# Reading a minibinder's interface with a MarR-type protein

The starting design is a helical minibinder of 71 residues, and the modelling cannot place it on its target with any confidence. That target is an HTH MarR-type domain-containing protein from Lactobacillaceae.

Target sequence: MIDELRQIGTFSRRATASANHEFASQGLNNNRFQYLLRICERPGLFFDALAADMAVDRTTSFRAVQKLIAEGYVEKRPDAVNKKVRRLFPTEKATALYPTIHQFEAGVADRTIGSLTPGEQQLLAELLTKINAQL

Starting binder: PFESIEEAFDALMAVVFFEEQGGKYDLADIRRAIEEGRPALARQEKRGADPSDVRVVASLLDQLAEMERRS

Co-folded model of the target and the binder:
Amino acid sequence: MIDELRQIGTFSRRATASANHEFASQGLNNNRFQYLLRICERPGLFFDALAADMAVDRTTSFRAVQKLIAEGYVEKRPDAVNKKVRRLFPTEKATALYPTIHQFEAGVADRTIGSLTPGEQQLLAELLTKINAQL
Amino acid sequence: PFESIEEAFDALMAVVFFEEQGGKYDLADIRRAIEEGRPALARQEKRGADPSDVRVVASLLDQLAEMERRS
Repeated sequence: MIDELRQIGTFSRRATASANHEFASQGLNNNRFQYLLRICERPGLFFDALAADMAVDRTTSFRAVQKLIAEGYVEKRPDAVNKKVRRLFPTEKATALYPTIHQFEAGVADRTIGSLTPGEQQLLAELLTKINAQL
Repeated sequence: PFESIEEAFDALMAVVFFEEQGGKYDLADIRRAIEEGRPALARQEKRGADPSDVRVVASLLDQLAEMERRS
């Protein structure tokens, strides 16, 4: 059981490493490309929802978002109802880059998960859901 | 006063983060952060700080200025 836990961690690090390297010159290393992808896919996302979805502590996530704002990828807007809450929106720079990043991530998925049969992929999804529910 | 661009980032980020977590900001503290942060950023830029770090600190200063105006 410990071996499987360690292999999941190794796979995750290997699967993200090439994207972190590829997009480092654009300020998207340290998994910042992952934050950008989620914001592009769900414009107007609350910060707390993003941090929860990333499963990263709020301070670390806040730092990542501030770097995205400073690099011109993300802007904050006050929520229409609660002006103290911020919603996160992608800029034109982010939406222009999104297809490239998404396609890069899809390529990693195709080379790794895509090597499995459809039945194996379905089982993998079910098993991952079950074990993540324990955390 | 900040000895490095990293110290400036950490100090200003803490103020912005506290406010966005629903904290009550003291307008005097926000003004002091801006008044200390702008000259410190200029000094670090002249010392050759990384342009991307300069942009991050400048962005935080702009956010603090907006918070001051909302007060």

All structures and binding effects here are computed, not measured. Every mutation is in the binder, and each mutant is built on and compared with the baseline, the best design so far.

## 1. D10W/S59K

Problem: Does D10W/S59K, in helices 1 and 3, strengthen, weaken or preserve predicted binding?

Solution: It weakens it, by this estimate. Neither design has a reliable pose, so contacts cannot explain the result. Both mutations are dropped.

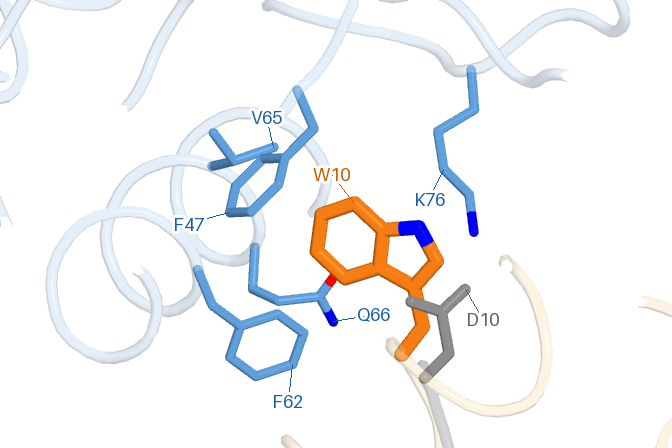
D10W near target Phe62 and Gln66, with the old binder overlaid on the new pose (old side chain gray, new orange, target blue). Dashes in these pictures mark polar contacts in a single prediction; the description keeps to bonds found in a majority of the models.

## 2. F17M

Problem: What is the predicted consequence of F17M in helix 1?

Solution: Enhanced binding. A credible pose appears, with Met17 resting against target Arg58, Thr59 and Phe62. A flexible hydrophobic chain may fit where a rigid ring does not. This mutant becomes the baseline.

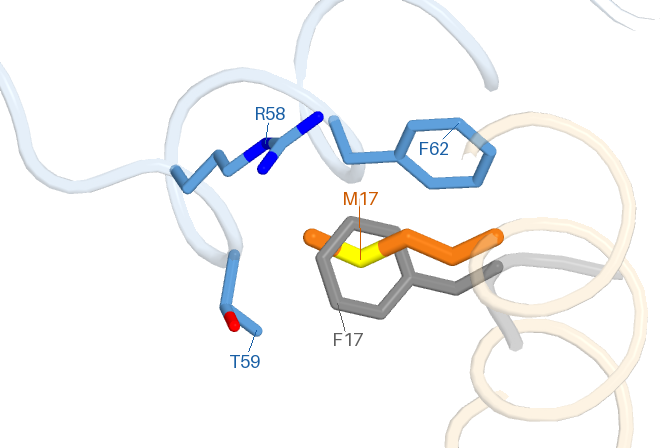
F17M with target Arg58, Thr59 and Phe62.

## 3. S59P

Problem: Is predicted binding gained or reduced with S59P in helix 3?

Solution: Sharply reduced. Ser59 lies against target Ala70, whereas the mutant has no dependable pose. Proline lacks a backbone NH and probably distorts the helix. Ser59 stays.

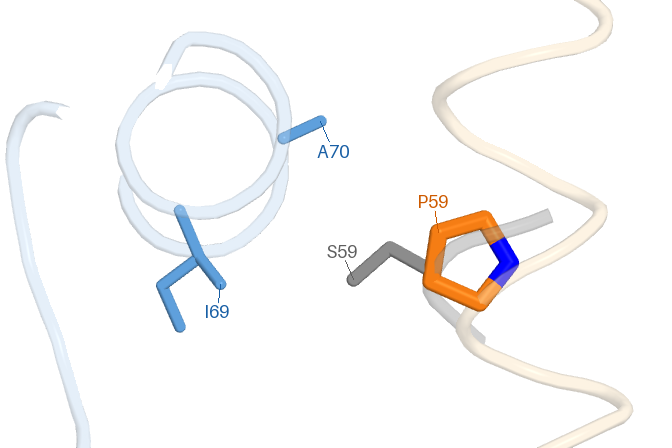
S59P with target Ile69 and Ala70.

## 4. M13I

Problem: Is M13I, in helix 1, predicted to bind worse than the baseline?

Solution: No, better. Ile13 keeps methionine's contacts with target Phe62 and Arg63 and adds Gln66, while binder Glu20 now reaches Phe62. The compact, branched side chain may seat the helix more snugly. M13I is carried forward.

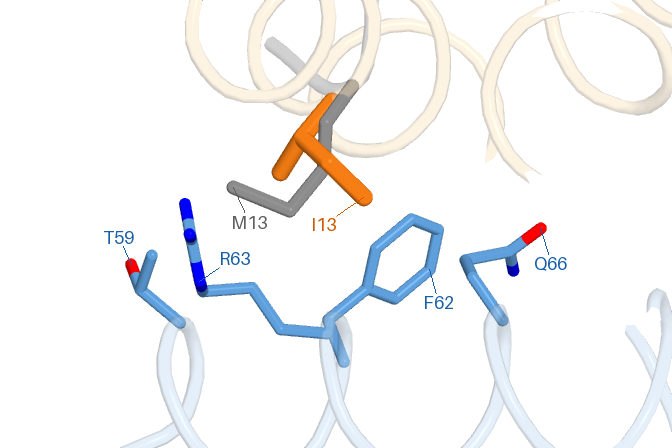
M13I with target Phe62, Arg63 and Gln66.

## 5. E19Q/R55Y

Problem: What is your best estimate of how E19Q/R55Y affects binding?

Solution: It weakens it greatly, by this estimate. In the baseline, Glu19 (helix 1) forms a salt bridge with target Lys84, and Arg55 (helix 3) forms one with target Glu71. Both charges disappear, and the pose becomes uncertain. Either mutation could be responsible, and neither is kept.

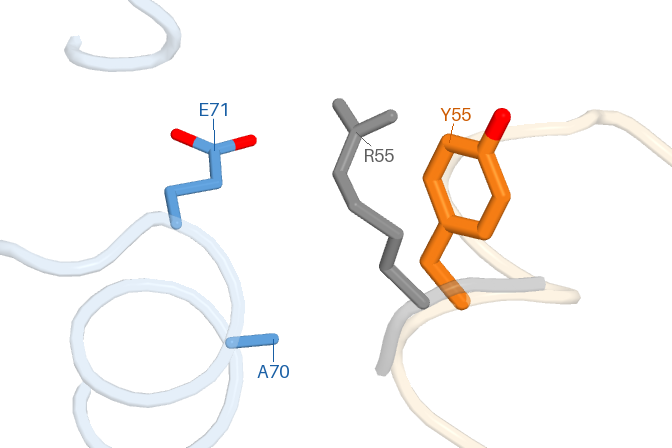
R55Y with target Ala70 and Glu71.

## 6. M17Q

Problem: How would you summarise the predicted effect of M17Q?

Solution: Greatly reduced binding. Met17's packing against target Arg58, Thr59 and Phe62 gives way to an unreliable pose. Glutamine is similar in length but polar, so this spot seems to need hydrophobicity as well as flexibility. Met17 stays.

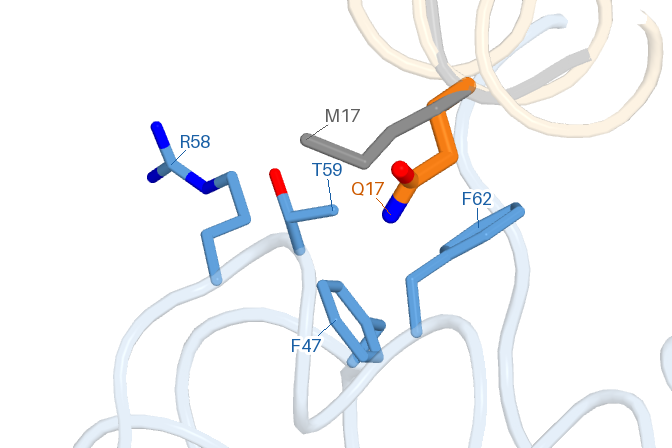
M17Q overlaid on the baseline's pose, with target Arg58, Thr59 and Phe62.

## 7. E20L/V56I

Problem: Does E20L/V56I gain or lose predicted binding?

Solution: It loses a great deal. Baseline Glu20 (helix 1) touches target Phe62 and forms salt bridges with Lys76 and Arg86, while Val56 (helix 3) sits against target Lys67 and Ala70. The mutant cannot be placed confidently. Lost charge or added bulk could be the cause, and the pair is discarded.

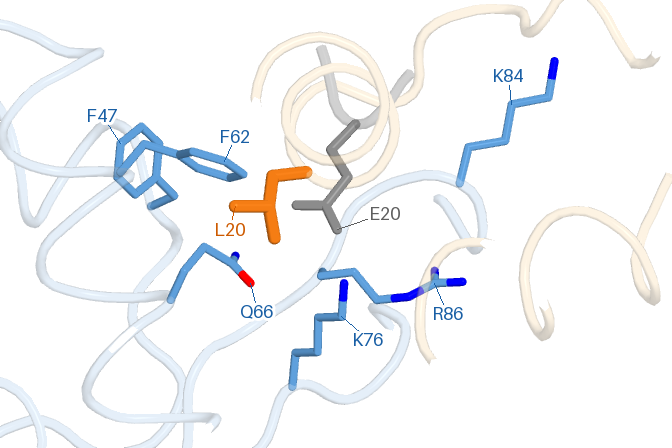
E20L with target Phe62, Lys76 and Arg86.

## 8. S52D/V56I

Problem: Is S52D/V56I, both in helix 3, expected to bind worse than the baseline?

Solution: Yes, far worse. Ser52 hydrogen-bonds to target Glu71, which would plausibly repel an aspartate, and isoleucine may crowd Val56's place by target Lys67 and Ala70. No trustworthy pose remains to test either idea. The baseline stands.

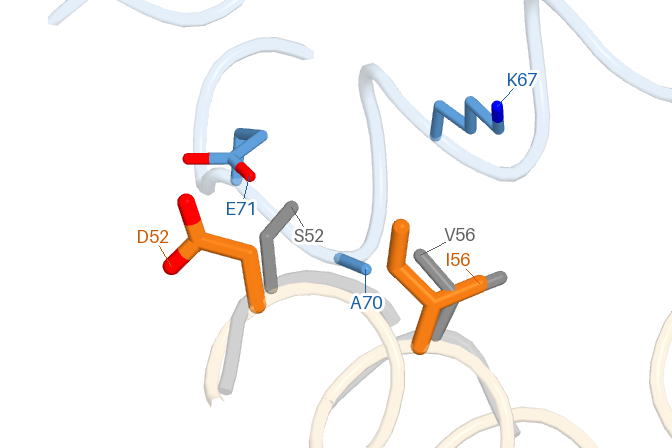
S52D/V56I with target Lys67, Ala70 and Glu71.

## 9. S52H

Problem: Would you estimate that S52H strengthens, weakens or preserves binding?

Solution: It weakens it, by this estimate. His52 retains the hydrogen bond to target Glu71 and also packs against it, so the contacts do not explain the decline. Perhaps a small residue simply fits better. Ser52 stays.

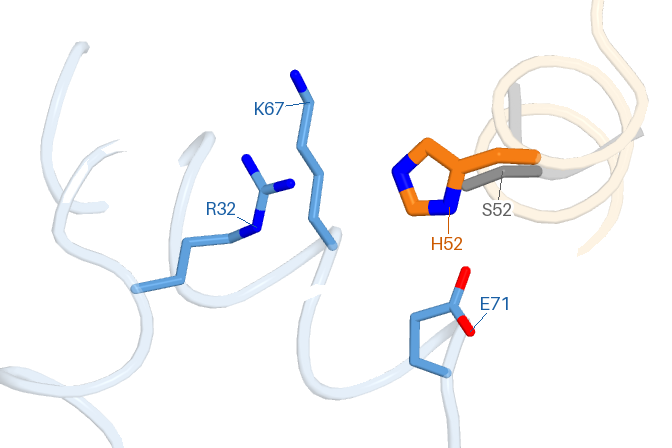
S52H with target Lys67 and Glu71.

## 10. E20Q/V56I

Problem: What does E20Q/V56I do to predicted binding?

Solution: It reduces it severely. Glutamine keeps Glu20's shape but cannot form its salt bridges with target Lys76 and Arg86, and the pose is again uncertain. However, all three mutants with V56I, beside target Lys67 and Ala70, fare this badly, so the lost charge cannot be singled out. Both mutations are dropped.

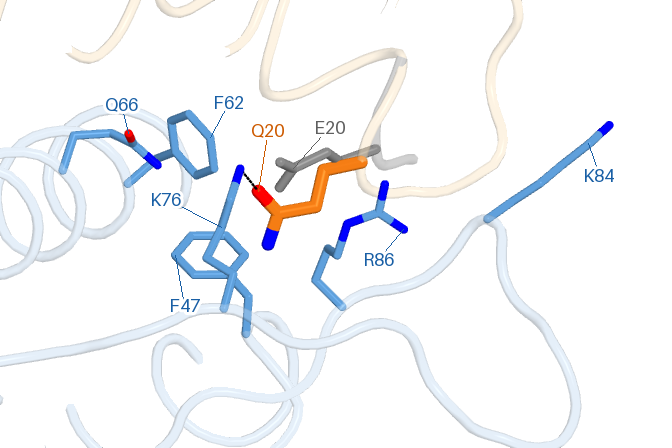
E20Q with target Phe62, Lys76 and Arg86.

## 11. F9E

Problem: Is binding predicted to be gained or reduced with F9E in helix 1?

Solution: Gained. Phe9 leans on target Arg63 and Lys67, whereas Glu9 only grazes Arg63, and binder Ile13 loses target Gln66. Contacts thin out, but an acid may suit this positively charged patch even without a salt bridge. This is the new baseline.

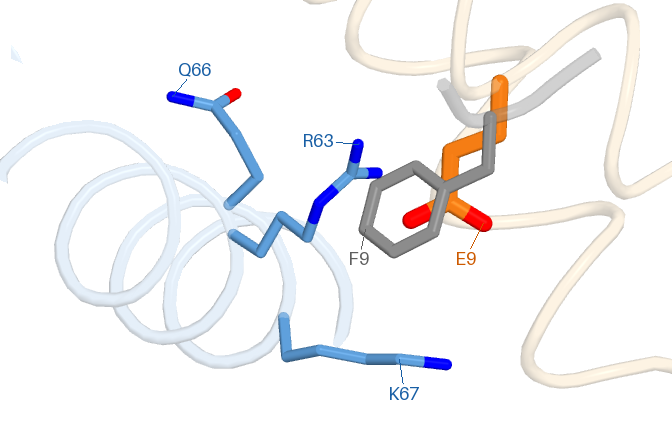
F9E with target Arg63 and Lys67.

## 12. E19D

Problem: Is E19D a worse predicted binder than the baseline?

Solution: No, it is about equivalent. The shorter acid keeps the salt bridge to target Lys84 and packs against it too, while binder Arg70 loses contact with target Pro78. Either acid seems to serve, and Glu19 stays.

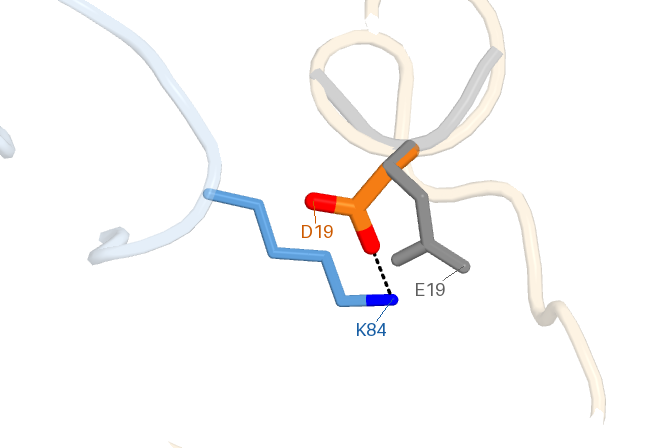
E19D with target Lys84.

## 13. L60M

Problem: By your estimate, does L60M in helix 3 strengthen, weaken or preserve binding?

Solution: It is predicted to weaken it. Both side chains rest on target Gln66, so the contacts offer no explanation. Leucine's branched shape may fit more firmly, and it is retained.

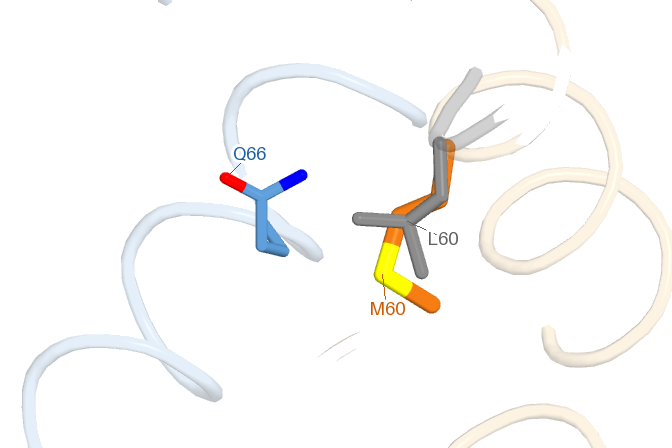
L60M with target Gln66.

## 14. S59Q

Problem: What is the expected binding consequence of S59Q?

Solution: Reduced binding. Ser59 now only brushes target Ile69 and Ala70, while Gln59 packs on both and hydrogen-bonds to Ala70's backbone. Binder Glu9 and Val56 gain contacts with target Arg63 and Gln66, respectively.

But three binder-to-target links vanish: the Glu20–Arg86 salt bridge, the Val56–Ala70 packing and the Gln63–Gln66 hydrogen bond. The longer side chain may shift the whole interface. Ser59 stays.

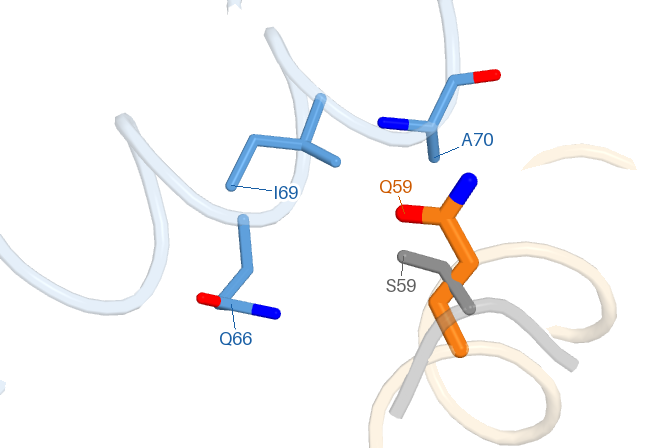
S59Q with target Gln66, Ile69 and Ala70.

## 15. G22S

Problem: Does predicted binding rise or fall with G22S, late in helix 1?

Solution: It rises. Gly22 skims target Lys84, and Ser22 makes no lasting contact, so the effect is probably indirect, perhaps through a less flexible backbone. Binder Tyr25 now packs against target Lys84 and hydrogen-bonds to Arg86. Meanwhile, binder Glu19 loses its bridge to Lys84, and binder Glu20 loses its Phe62 contact and Arg86 bridge. G22S joins the baseline.

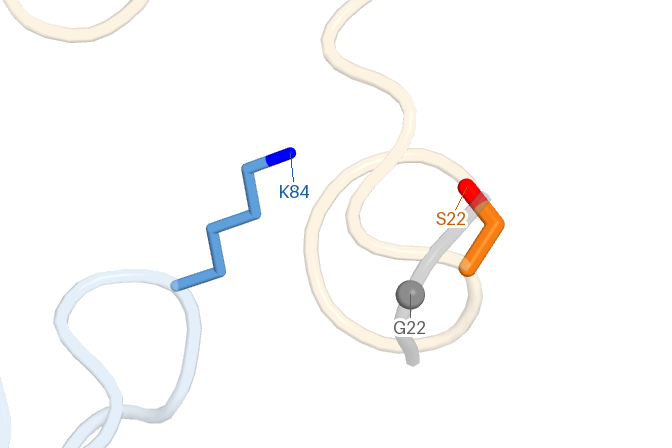
G22S with target Lys84.

## 16. K24L

Problem: Is K24L, in the loop after helix 1, predicted to be worse than the baseline?

Solution: No, it is much the same. Lysine and leucine both make only glancing contact with target Lys84, which probably explains why the swap matters little. Lys24 stays.

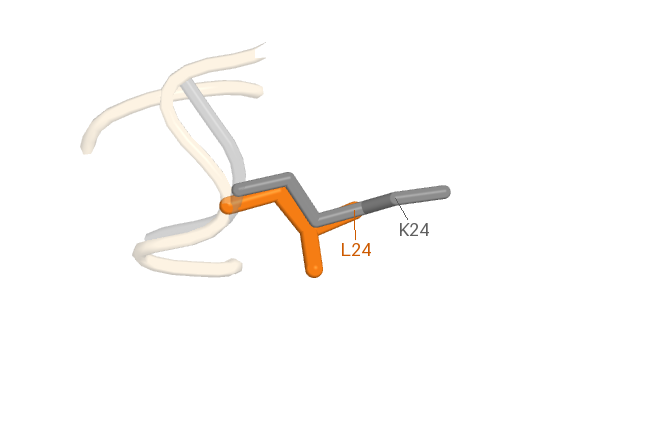
K24L, with no target residue close enough to draw.

## 17. E3R

Problem: Do you expect E3R, in the N-terminal loop, to strengthen, weaken or preserve binding?

Solution: It roughly preserves it, by this estimate. Neither residue keeps any contact with the target, so the charge reversal apparently has little to act on. Glu3 stays.

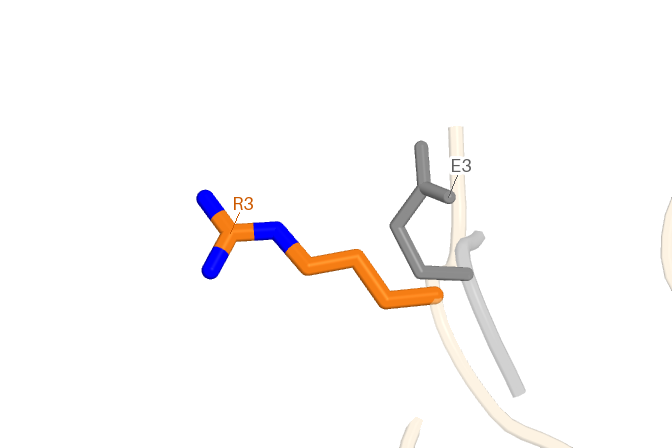
E3R, with no target residue close enough to draw.

## 18. Y25W/R70H

Problem: How would you sum up the predicted effect of Y25W/R70H?

Solution: Enhanced binding. In the loop, Trp25 keeps tyrosine's packing on target Lys84 and trades the hydrogen bond with Arg86 for packing. In helix 3, His70 gives up arginine's faint contact with target Lys83. Binder Gly23 also loses a backbone hydrogen bond to Lys84.

A broad ring suits long, positively charged side chains, and removing an arginine near Lys83 may ease repulsion. Neither mutation is tested alone, and both are kept.

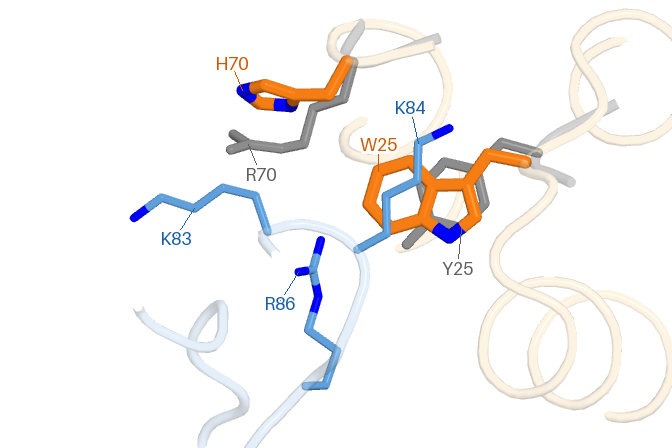
Y25W/R70H with target Lys83, Lys84 and Arg86.

## The resulting design

The best design carries F9E/M13I/F17M/G22S/Y25W/R70H. It has a confidently modelled interface and is predicted to bind far better than the start.

Final binder: PFESIEEAEDALIAVVMFEEQSGKWDLADIRRAIEEGRPALARQEKRGADPSDVRVVASLLDQLAEMERHS

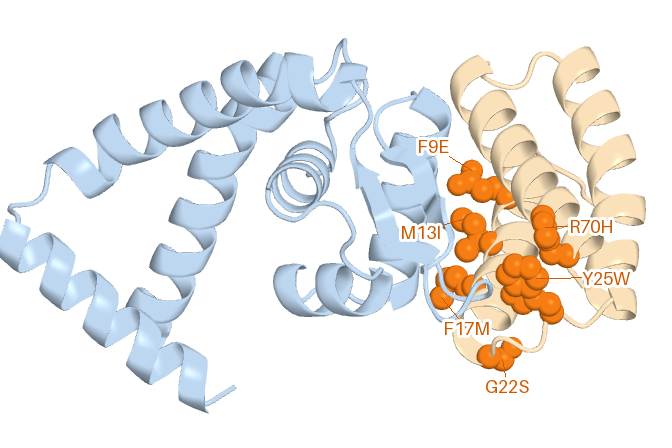
The final complex, with the target pale blue, the binder pale orange and the changed side chains as orange spheres.

## What this target wants

The predictions favor nonaromatic hydrophobic residues around target Phe62, supplied by binder Ile13, Val16 and Met17. Position 17 is especially selective, preferring methionine to both phenylalanine and glutamine.

Around that core, the modelled interface pairs opposite charges: binder Asp10, Glu20, Asp53 and Arg55 meet target Arg63, Lys76, Lys67 and Glu71, respectively. Binder Gln21 hydrogen-bonds to target Arg58, and binder Gln63 to target Gln66 and Lys76. The predictions also favor glutamate over phenylalanine at position 9, serine over glycine at 22, and a design with Trp25 against target Lys84 and Arg86.

Helix 3 appears to need a close fit, with Ser52 at target Glu71, Val56 and Ser59 at target Ala70, and Leu60 at target Gln66. The predictions argue against bulkier residues at 52 and 59, proline at 59 and methionine at 60. V56I and loss of charge at 20 or 55 also deserve caution, although each is tested only alongside another mutation. Extra contacts at one position are no guarantee of better predicted binding.